Interviewer: The site on this target sets a mixed chemical problem: a greasy helical patch lies beside charges of both signs, so a binder has to cover oily side chains and pair charges at once. The target is a plant transposase of the Ptta/En/Spm family, from Rosoideae incertae sedis, and the chain shown may be only one domain of it. The binder is a nanobody. Here are the two sequences we start from.
Target: MDSEEENHATEDDLPSDEKKGRGPTLMSDIIHGRSKGARMEVTYNKKGQPIGLGGKRLATFIGVMARTTIPITYETWPAVKNSLKEMIWSMVQKSFIVDPRSKKDVLSSAGRKWKSFKSTLTTKYILKYKDRRSLLKKKPEEYEFITQPEWEAFVKSRLTPEFLEIHEDHSRRRALNEYDHRMSRKGYANLEEELVSRFLV
Starting binder: QVQLVESGGGLVQAGGTLKLSCAASGSTSGIVFMAWYRQAPGKQRELVASINIAGRIDYADSVKGRFTISKDNAENTLYLRMNSLKPEDTAVYYCKAEAFEDDGIEDYWGQGTQVTVSS

The two are predicted to dock like this:
């Protein structure tokens, strides 16, 4: 058994054999393109939204940049240091050919993805285990870029009585919204607006 | 793709110092996270120290104050300076990089370098 090979064989290296690329040219071409810093061009629709393969990869990259660059301990996106937001924009420009006028949209997307990431951490890794606090001490292995002090602070903020009370109320109102939707669409729309305003970002 | 080559391991007496290097080559512009891991005989691989793209550093509790991670971005080389080495630091040390590739993040590992600390 080759433990180093199995450690590198995360199934991500499998496709090199799937095409008749018999020489090292395929690997060389990939390496040279990436080493040269070849940037992926982004195409936009009439509304200025990224589309196609470039748009899809950009969206994924923005999510990666948001969660790896911005500490989860910031309470809100506006509170995040501008230097970190500029770093995200800089890395986007380094990897993609983007319209410079799209900076605001890119950073807005980063903020939404960062907030979504924090929500996922809360529901999947914290509240699911709120009654087994010892399981919360170690940060999730999946997100190793989160520092241990960062994780501890985040967990603490999500387990305050104030946060838990707001979360329980939000969950109860969501259940009522599903019930009201079955009974009346008008009631659903009004209740949804109230819940959104009640649970501010 | 990213290739990682570790060096600097060896045999050292307790209390000694070693400096590990991990040279990254290939498509390195997409690297967003680098780390040192170690695996002692009969144990699972564990994180020792890491640095993310924003420069935030994390250390395992067992090495805090003794080990220092740093990265030379111009040379694409990750370092681990290990001071006050203990026999329990004996392990194969691995370099890891996470890099954005096409549609996601891919993990890359070096082959490892042995560190042996004698009492």
């Amino acid at each position: 058994m080759d433990s180093e090979e199995e450690n590198h064989a995360t199934e991500d290296d499998l496709p090199s054999d799937e095409k008749k690329g018999r020489g090292p040219t395929l690997m060389s071409d990939i390496i040279h393109g990436r080493s040269k810093g070849a940037r992926m061009e982004v195409t936009y629709n009439k509304k200025g939204q990224p589309i196609g393969l470039g748009g899809k990869r950009l969206a994924t990259f923005i999510g990666v940049m948001a969660r790896t660059t911005i500490p989860i301990t910031y309470e809100t996106w506006p509170a995040v240091k501008n230097s970190l937001k500029e770093m995200i924009w800089s890395m986007v420009q380094k990897s993609f050919i983007v319209d410079p006028r799209s900076k605001k949209d890119v950073l807005s997307s980063a903020g939404r993805k960062w907030k979504s990431f924090k929500s996922t951490l809360t529901t999947k890794y914290i509240l699911k285990y709120k009654d087994r606090r010892s399981l919360l001490k170690k940060k999730p292995e999946e997100y190793e870029f989160i520092t241990q002090p960062e994780w501890e602070a985040f967990v603490k903020s999500r387990l305050t009585p104030e946060f838990l009370e707001i979360h329980e109320d939000h969950s109860r109102r969501r259940a009522l919204n599903e019930y009201d939707h079955r009974m009346s669409r008008k009631g659903y729309a009004n209740l949804e607006e109230e819940l959104v305003s009640r649970f501010l970002v | 793709q990213v290739q990682l080559v570790e060096s600097g391991g060896g045999l050292v007496q307790a209390g000694g110092t070693l400096k590990l290097s991990c040279a990254a080559s290939g498509s390195t512009s997409g690297i967003v996270f680098m780390a040192w891991y170690r695996q002692a005989p009969g144990k699972q691989r564990e994180l020792v120290a890491s640095i993310n793209i924003a420069g935030r550093i994390d250390y395992a509790d067992s090495v805090k104050g003794r080990f220092t991670i740093s990265k030379d971005n111009a040379e694409n080389t990750l370092y681990l300076r290990m001071n006050s080495l203990k026999p329990e630091d004996t392990a194969v040390y691995y370099c890891k990089a996470e890099a954005f590739e096409d549609d996601g993040i891919e993990d890359y590992w070096g082959q490892g370098t042995q560190v042996t600390v004698s009492s």
How does the starting binder meet that problem?

Designer: Numbering simply runs along each chain. The structures and the binding effects here are all computed, not measured, and could be wrong. In the starting model, the binder's F100, in CDR3, covers the target's T60, F61 and V64, and I105 also rests on V64. From CDR1, V32 meets M65 and F33 lies against E144 and F145. In CDR2, I53 touches M91, A54 touches T69, and R56 forms a salt bridge with E150, contacts P71 and hydrogen-bonds to the backbone of T68 and T69. Among the other charges, D102 and D103 pair with R57, D58 with K139, and K96 with E144. One binder charge looks awkward: E98 sits near E144, negative beside negative.

Interviewer: Say what F33L together with F100W does to the interaction with the target.

Designer: It is predicted to loosen it severely, so the starting binder stays the reference. F33 leaves E144 and F145, and F100 leaves T60, F61 and V64. The model finds no trustworthy placement for the mutant, so the new contacts are unknown. Perhaps L33 misses the aromatic ring and W100 is too bulky for its spot, but the pair can't be separated.

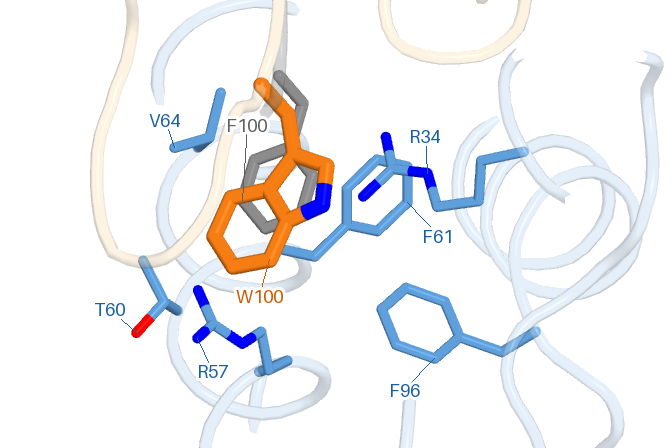
Close-up of F100W, with the old side chain gray, the new one orange and the target's R34, R57, T60, F61, V64 and F96 in blue. Only one of the repeated predictions is pictured each time, with dashes for its possible hydrogen bonds; some don't hold up in repeat predictions, and the text doesn't count them.

Interviewer: If we make I53V and F100Y, do we lose affinity?

Designer: Yes, a large predicted loss, and the reference is unchanged. I53 sits on M91 in the reference and F100 on T60, F61 and V64; the mutant has no reliable pose to compare. V53 is still greasy, only smaller. Y100 keeps the ring but adds a polar hydroxyl, which may suit the oily F61 and V64 poorly.

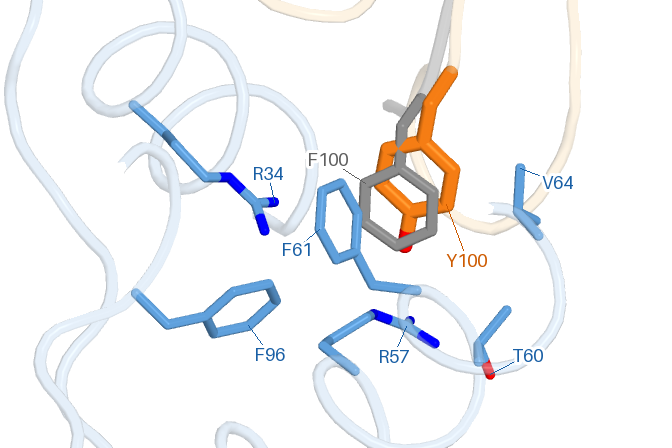
Close-up of F100Y beside the target's R34, R57, T60, F61, V64 and F96.

Interviewer: Suppose S27E and I53S were introduced into the binder. What would happen to its binding?

Designer: It would probably weaken a great deal, so the reference stands. S27, in CDR1, has no steady contact with the target, while I53 in CDR2 covers M91. S53 is small and polar, a likely poor match for that greasy methionine. Still, E27 brings a new charge, and without a dependable pose its share of the damage is unknown.

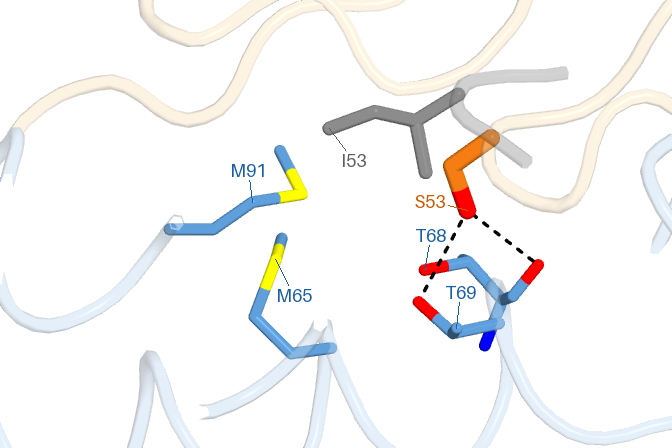
Close-up of I53S beside the target's M65, T68, T69 and M91.

Interviewer: Can you tell me whether F33H with A54F improves or worsens binding to the target?

Designer: Worsens it, by a wide margin in the prediction; the reference is kept. F33 loses its modelled place against E144 and F145, and A54 its contact with T69, with no credible arrangement replacing them. H33 is aromatic but more polar than phenylalanine, and F54 is far larger than alanine. Either change could be to blame.

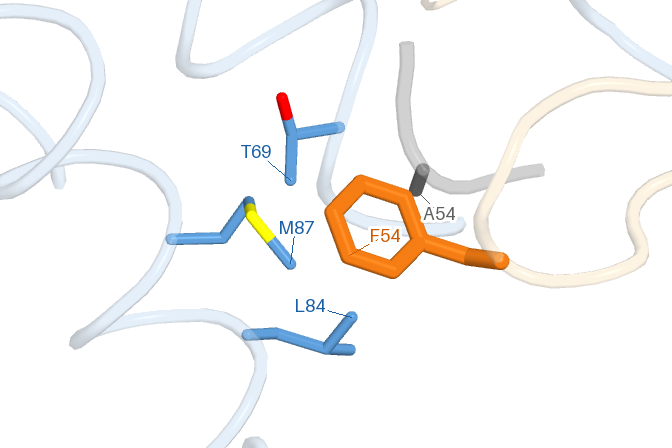
Close-up of A54F beside the target's T69, L84 and M87.

Interviewer: May I ask you to tell me whether the I57L, I105L mutant binds the target less or more avidly than the reference?

Designer: More avidly, by prediction, and it becomes the new reference. The direct contacts hardly change: residue 57, in CDR2, still only grazes T147, and residue 105, in CDR3, still rests on V64. Both mutations keep a greasy side chain of the same size but a different shape. The whole pose shifts, though. N52 now hydrogen-bonds to the backbone of F145, I53 gains contact with T69, and D58 gains contact with Q148. Those gains may account for the improvement, which belongs to the pair.

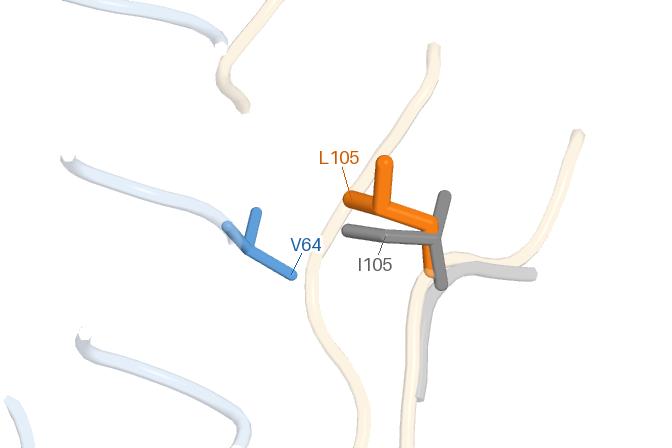
Close-up of I105L beside the target's V64.

Interviewer: Would the D102E, G104Q mutant hurt the binder's grip on the target?

Designer: Yes, it is expected to weaken binding, though less drastically than the earlier failures, and the reference stays. Both residues are in CDR3. E102 keeps the negative charge, the salt bridge with R57 and the contact with it. Q104 loses the slight touch that G104 had on T60. The pose shifts as well, and these contacts don't really explain the loss.

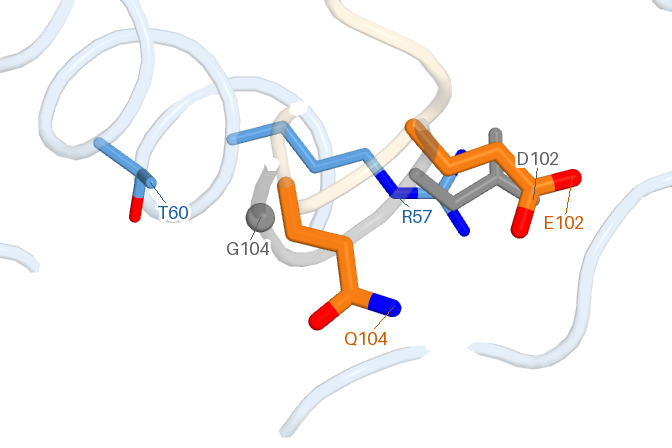
Close-up of D102E and G104Q beside the target's R57 and T60.

Interviewer: Say what I53V together with L57I does to the interaction with the target.

Designer: Nothing notable; the interaction is predicted to hold, and with no gain the reference is retained. I53 covers T68, T69 and M91, and the smaller V53 keeps T69 and M91 but gives up T68. Position 57 grazes T147 either way. D58 loses its contact with Q148. V53 is still greasy, which may be why the change is tolerated.

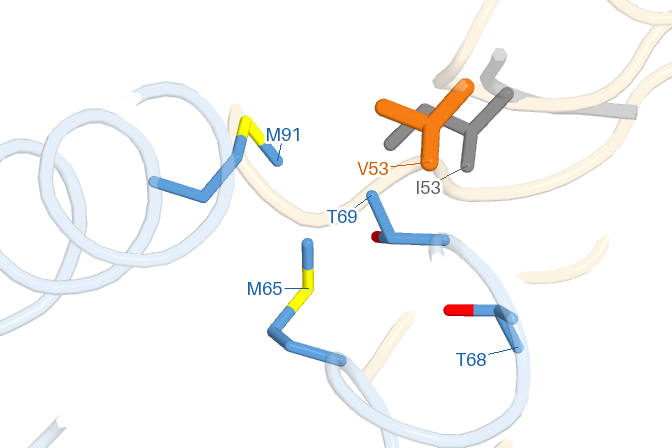
Close-up of I53V beside the target's M65, T68, T69 and M91.

Interviewer: If we make I53T and R56Y, do we lose affinity?

Designer: Yes, heavily, according to the model, so the reference remains. In it, R56 pairs with E150, touches P71 and hydrogen-bonds to the backbone of T69, while I53 covers T68, T69 and M91. Y56 has no positive charge to offer E150, and T53 is more polar than isoleucine. Both may matter, but the mutant has no pose firm enough to show how.

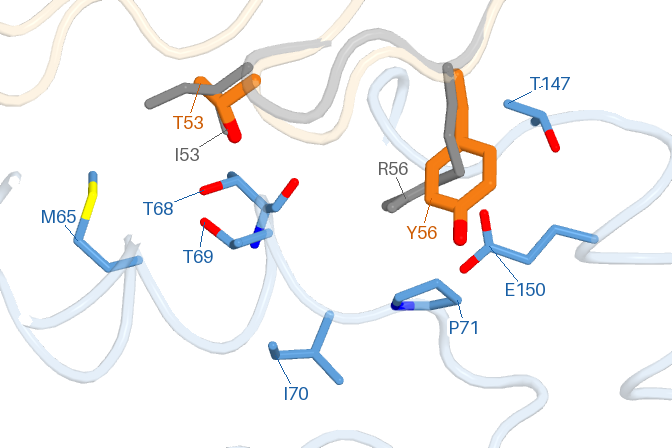
Close-up of R56Y and I53T, laid onto the earlier design's pose, beside the target's M65, T68, T69, I70, P71, T147 and E150.

Interviewer: Suppose F33K and L57S were introduced into the binder. What would happen to its binding?

Designer: It would probably weaken sharply, and the reference carries on. F33 lies against E144 and F145, whereas L57 merely brushes T147. K33 could in principle attract E144, but it gives up the aromatic surface beside F145, and that may cost more. The model can't place this mutant with confidence, and L57S isn't tested alone.

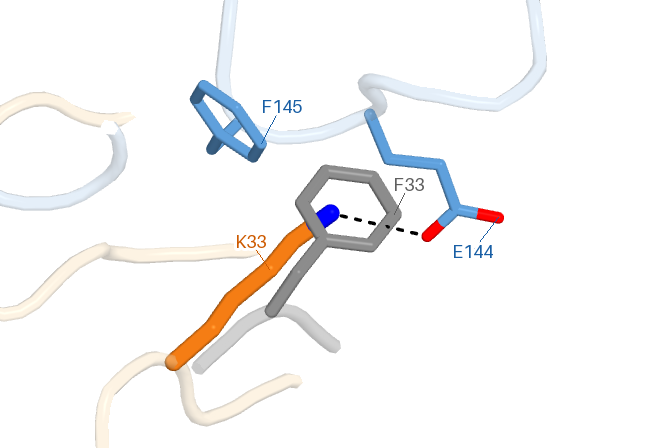
Close-up of F33K beside the target's E144 and F145.

Interviewer: Can you tell me whether F100L with L105F improves or worsens binding to the target?

Designer: Worsens it, with a large predicted drop; the reference holds its place. This mutant moves the ring from position 100 to 105. F100 covers T60, F61 and V64, and L105 also sits on V64. L100 is greasy but has no ring, and F105 is bulkier than leucine. With no solid pose, the two effects can't be told apart.

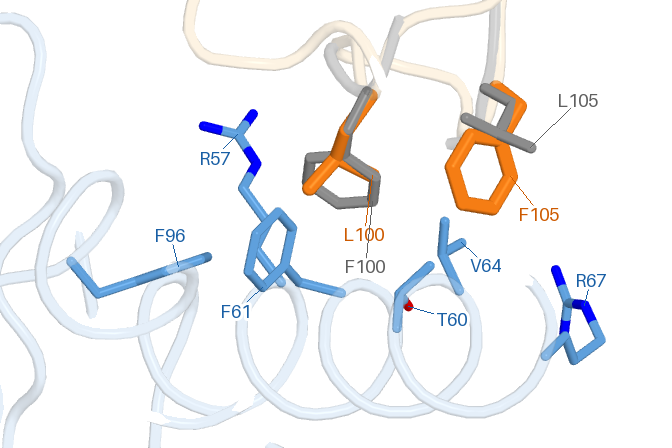
Close-up of F100L and L105F, laid onto the earlier design's pose, beside the target's R57, T60, F61, V64, R67 and F96.

Interviewer: May I ask you to tell me whether the I53V, R56A mutant binds the target less or more avidly than the reference?

Designer: Much less avidly, by prediction, so nothing is carried forward. I53V came through in an earlier pair without harm, which points to R56A as the likelier cause. A56 is small and uncharged, so it can't keep the salt bridge that R56 makes with E150. The rest is uncertain, as the mutant's placement isn't reliable.

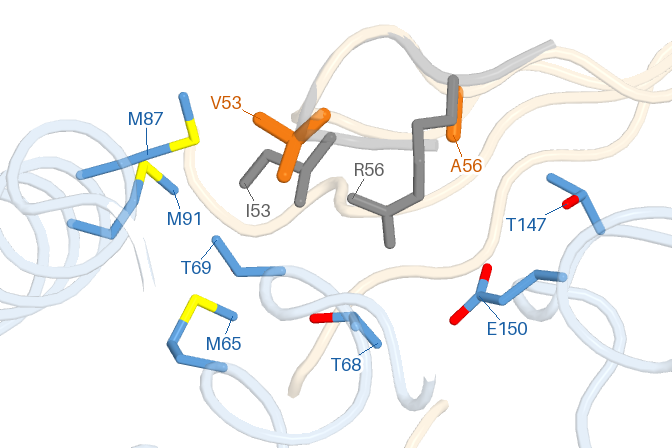
Close-up of R56A and I53V, laid onto the earlier design's pose, beside the target's M65, T68, T69, M87, M91, T147 and E150.

Interviewer: Would the S29A, R56Y mutant hurt the binder's grip on the target?

Designer: Yes, it is predicted to weaken binding greatly, and the reference is untouched. S29, in CDR1, only grazes M91, so S29A seems to have little to lose. R56Y again removes the positive charge facing E150, and it has now failed with two different partners. That makes it the likelier culprit, though no dependable pose confirms it.

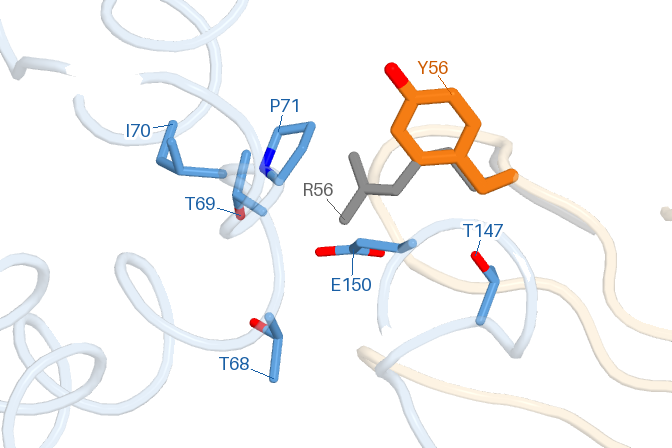
Close-up of R56Y, laid onto the earlier design's pose, beside the target's T68, T69, I70, P71, T147 and E150.

Interviewer: Say what S29D together with G30L does to the interaction with the target.

Designer: It is predicted to tighten it, and this mutant becomes the reference. S29 had only a slight touch on M91; D29 contacts K94 and forms a salt bridge with it, negative to positive. G30 had no steady contact, and L30 just reaches S95. V32 loses its contact with M65 in exchange. The new salt bridge is a plausible reason for the gain, but the two mutations arrive together.

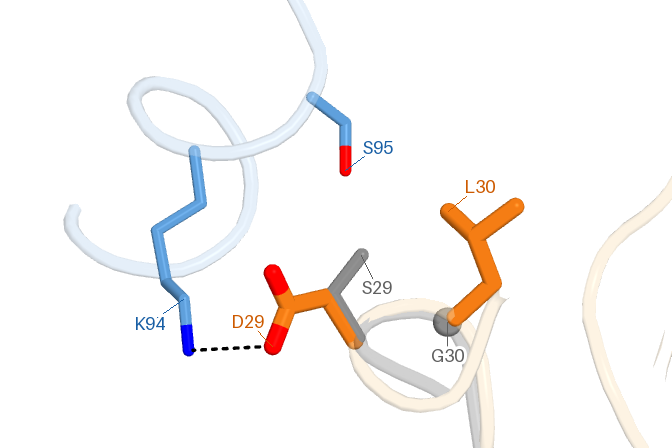
Close-up of S29D and G30L beside the target's K94 and S95.

Interviewer: If we make D29G and R56K, do we lose affinity?

Designer: Yes, a great deal in the prediction, and the reference stays put. G29 has no side chain to pair with K94. K56 keeps a positive charge, so if it contributes to the loss, charge alone isn't what R56 supplies to E150, P71 and the backbone of T69. The pose is too uncertain to divide the blame.

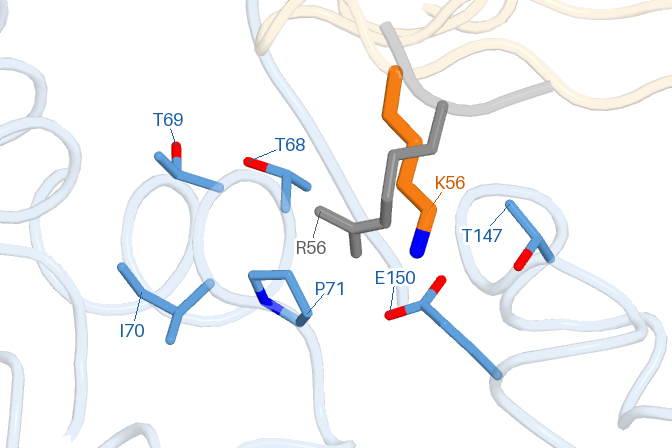
Close-up of R56K beside the target's T68, T69, I70, P71, T147 and E150.

Interviewer: Suppose A54G and E98L were introduced into the binder. What would happen to its binding?

Designer: It would likely improve, so this mutant is the new reference. E98, in CDR3, sat near E144 with the same charge; L98 is neutral and only skims E144. Relief of that repulsion may help. A54 had slight touches on T69, L84 and M87, and G54 keeps only the one on M87. The pose shifts too, leaving D107 close to E144 as a fresh clash of like charges. The gain can't be assigned to either mutation alone.

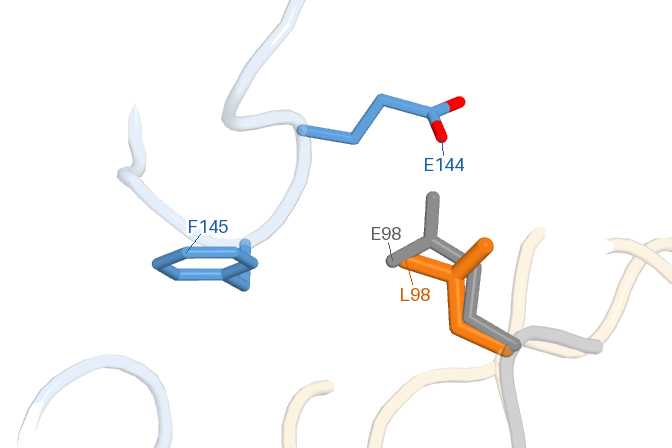
Close-up of E98L beside the target's E144 and F145.

Interviewer: Where does that leave the binder?

Designer: The last reference is the best design overall, predicted to bind far better than the start. It carries S29D, G30L, A54G, I57L, E98L and I105L.
Final binder: QVQLVESGGGLVQAGGTLKLSCAASGSTDLIVFMAWYRQAPGKQRELVASINIGGRLDYADSVKGRFTISKDNAENTLYLRMNSLKPEDTAVYYCKALAFEDDGLEDYWGQGTQVTVSS

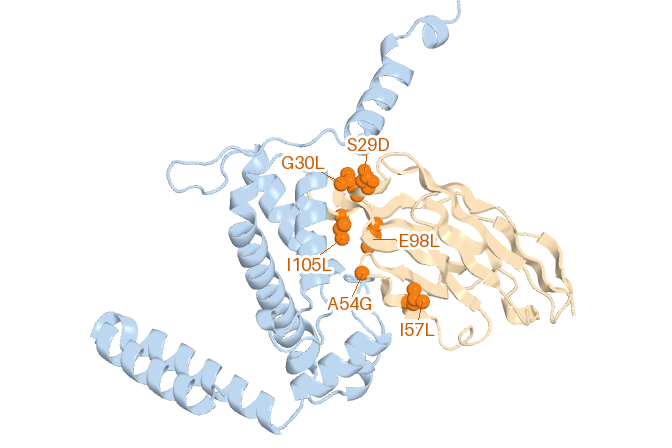
The whole final complex, with the target pale blue, the binder pale orange and the side chains that differ from the start shown as orange spheres.

Interviewer: So what does this target want from a binder?

Designer: The predictions favor phenylalanine at two binder positions. F100 covers T60, F61 and V64, and W, Y and L all fail there; the Y case is the most telling, because its partner I53V is tolerated elsewhere. F33 meets E144 and F145, and L, H and K all fail, though always alongside another mutation. Position 53 wants a greasy side chain over T69 and M91: I or V serves, while S and T appear only in failed pairs. At 105, leucine against V64 belongs to an improved pair, and phenylalanine to a failed one.

For charge, the predictions favor keeping R56 opposite E150, since Y, A and K all come with large losses, even if K is confounded by D29G. An acid at 29 suits K94, and D102 looks a better choice than E against R57, both with the doubt that paired mutations leave. D58 with K139, and K96 with E144, hold throughout the final model but are never varied. What to avoid is negative charge near E144: removing E98 accompanies a gain, and D107 now sits there as an untested weak point. A bulky side chain at 54 also looks risky, since F appears in a failed pair and G in an improved one.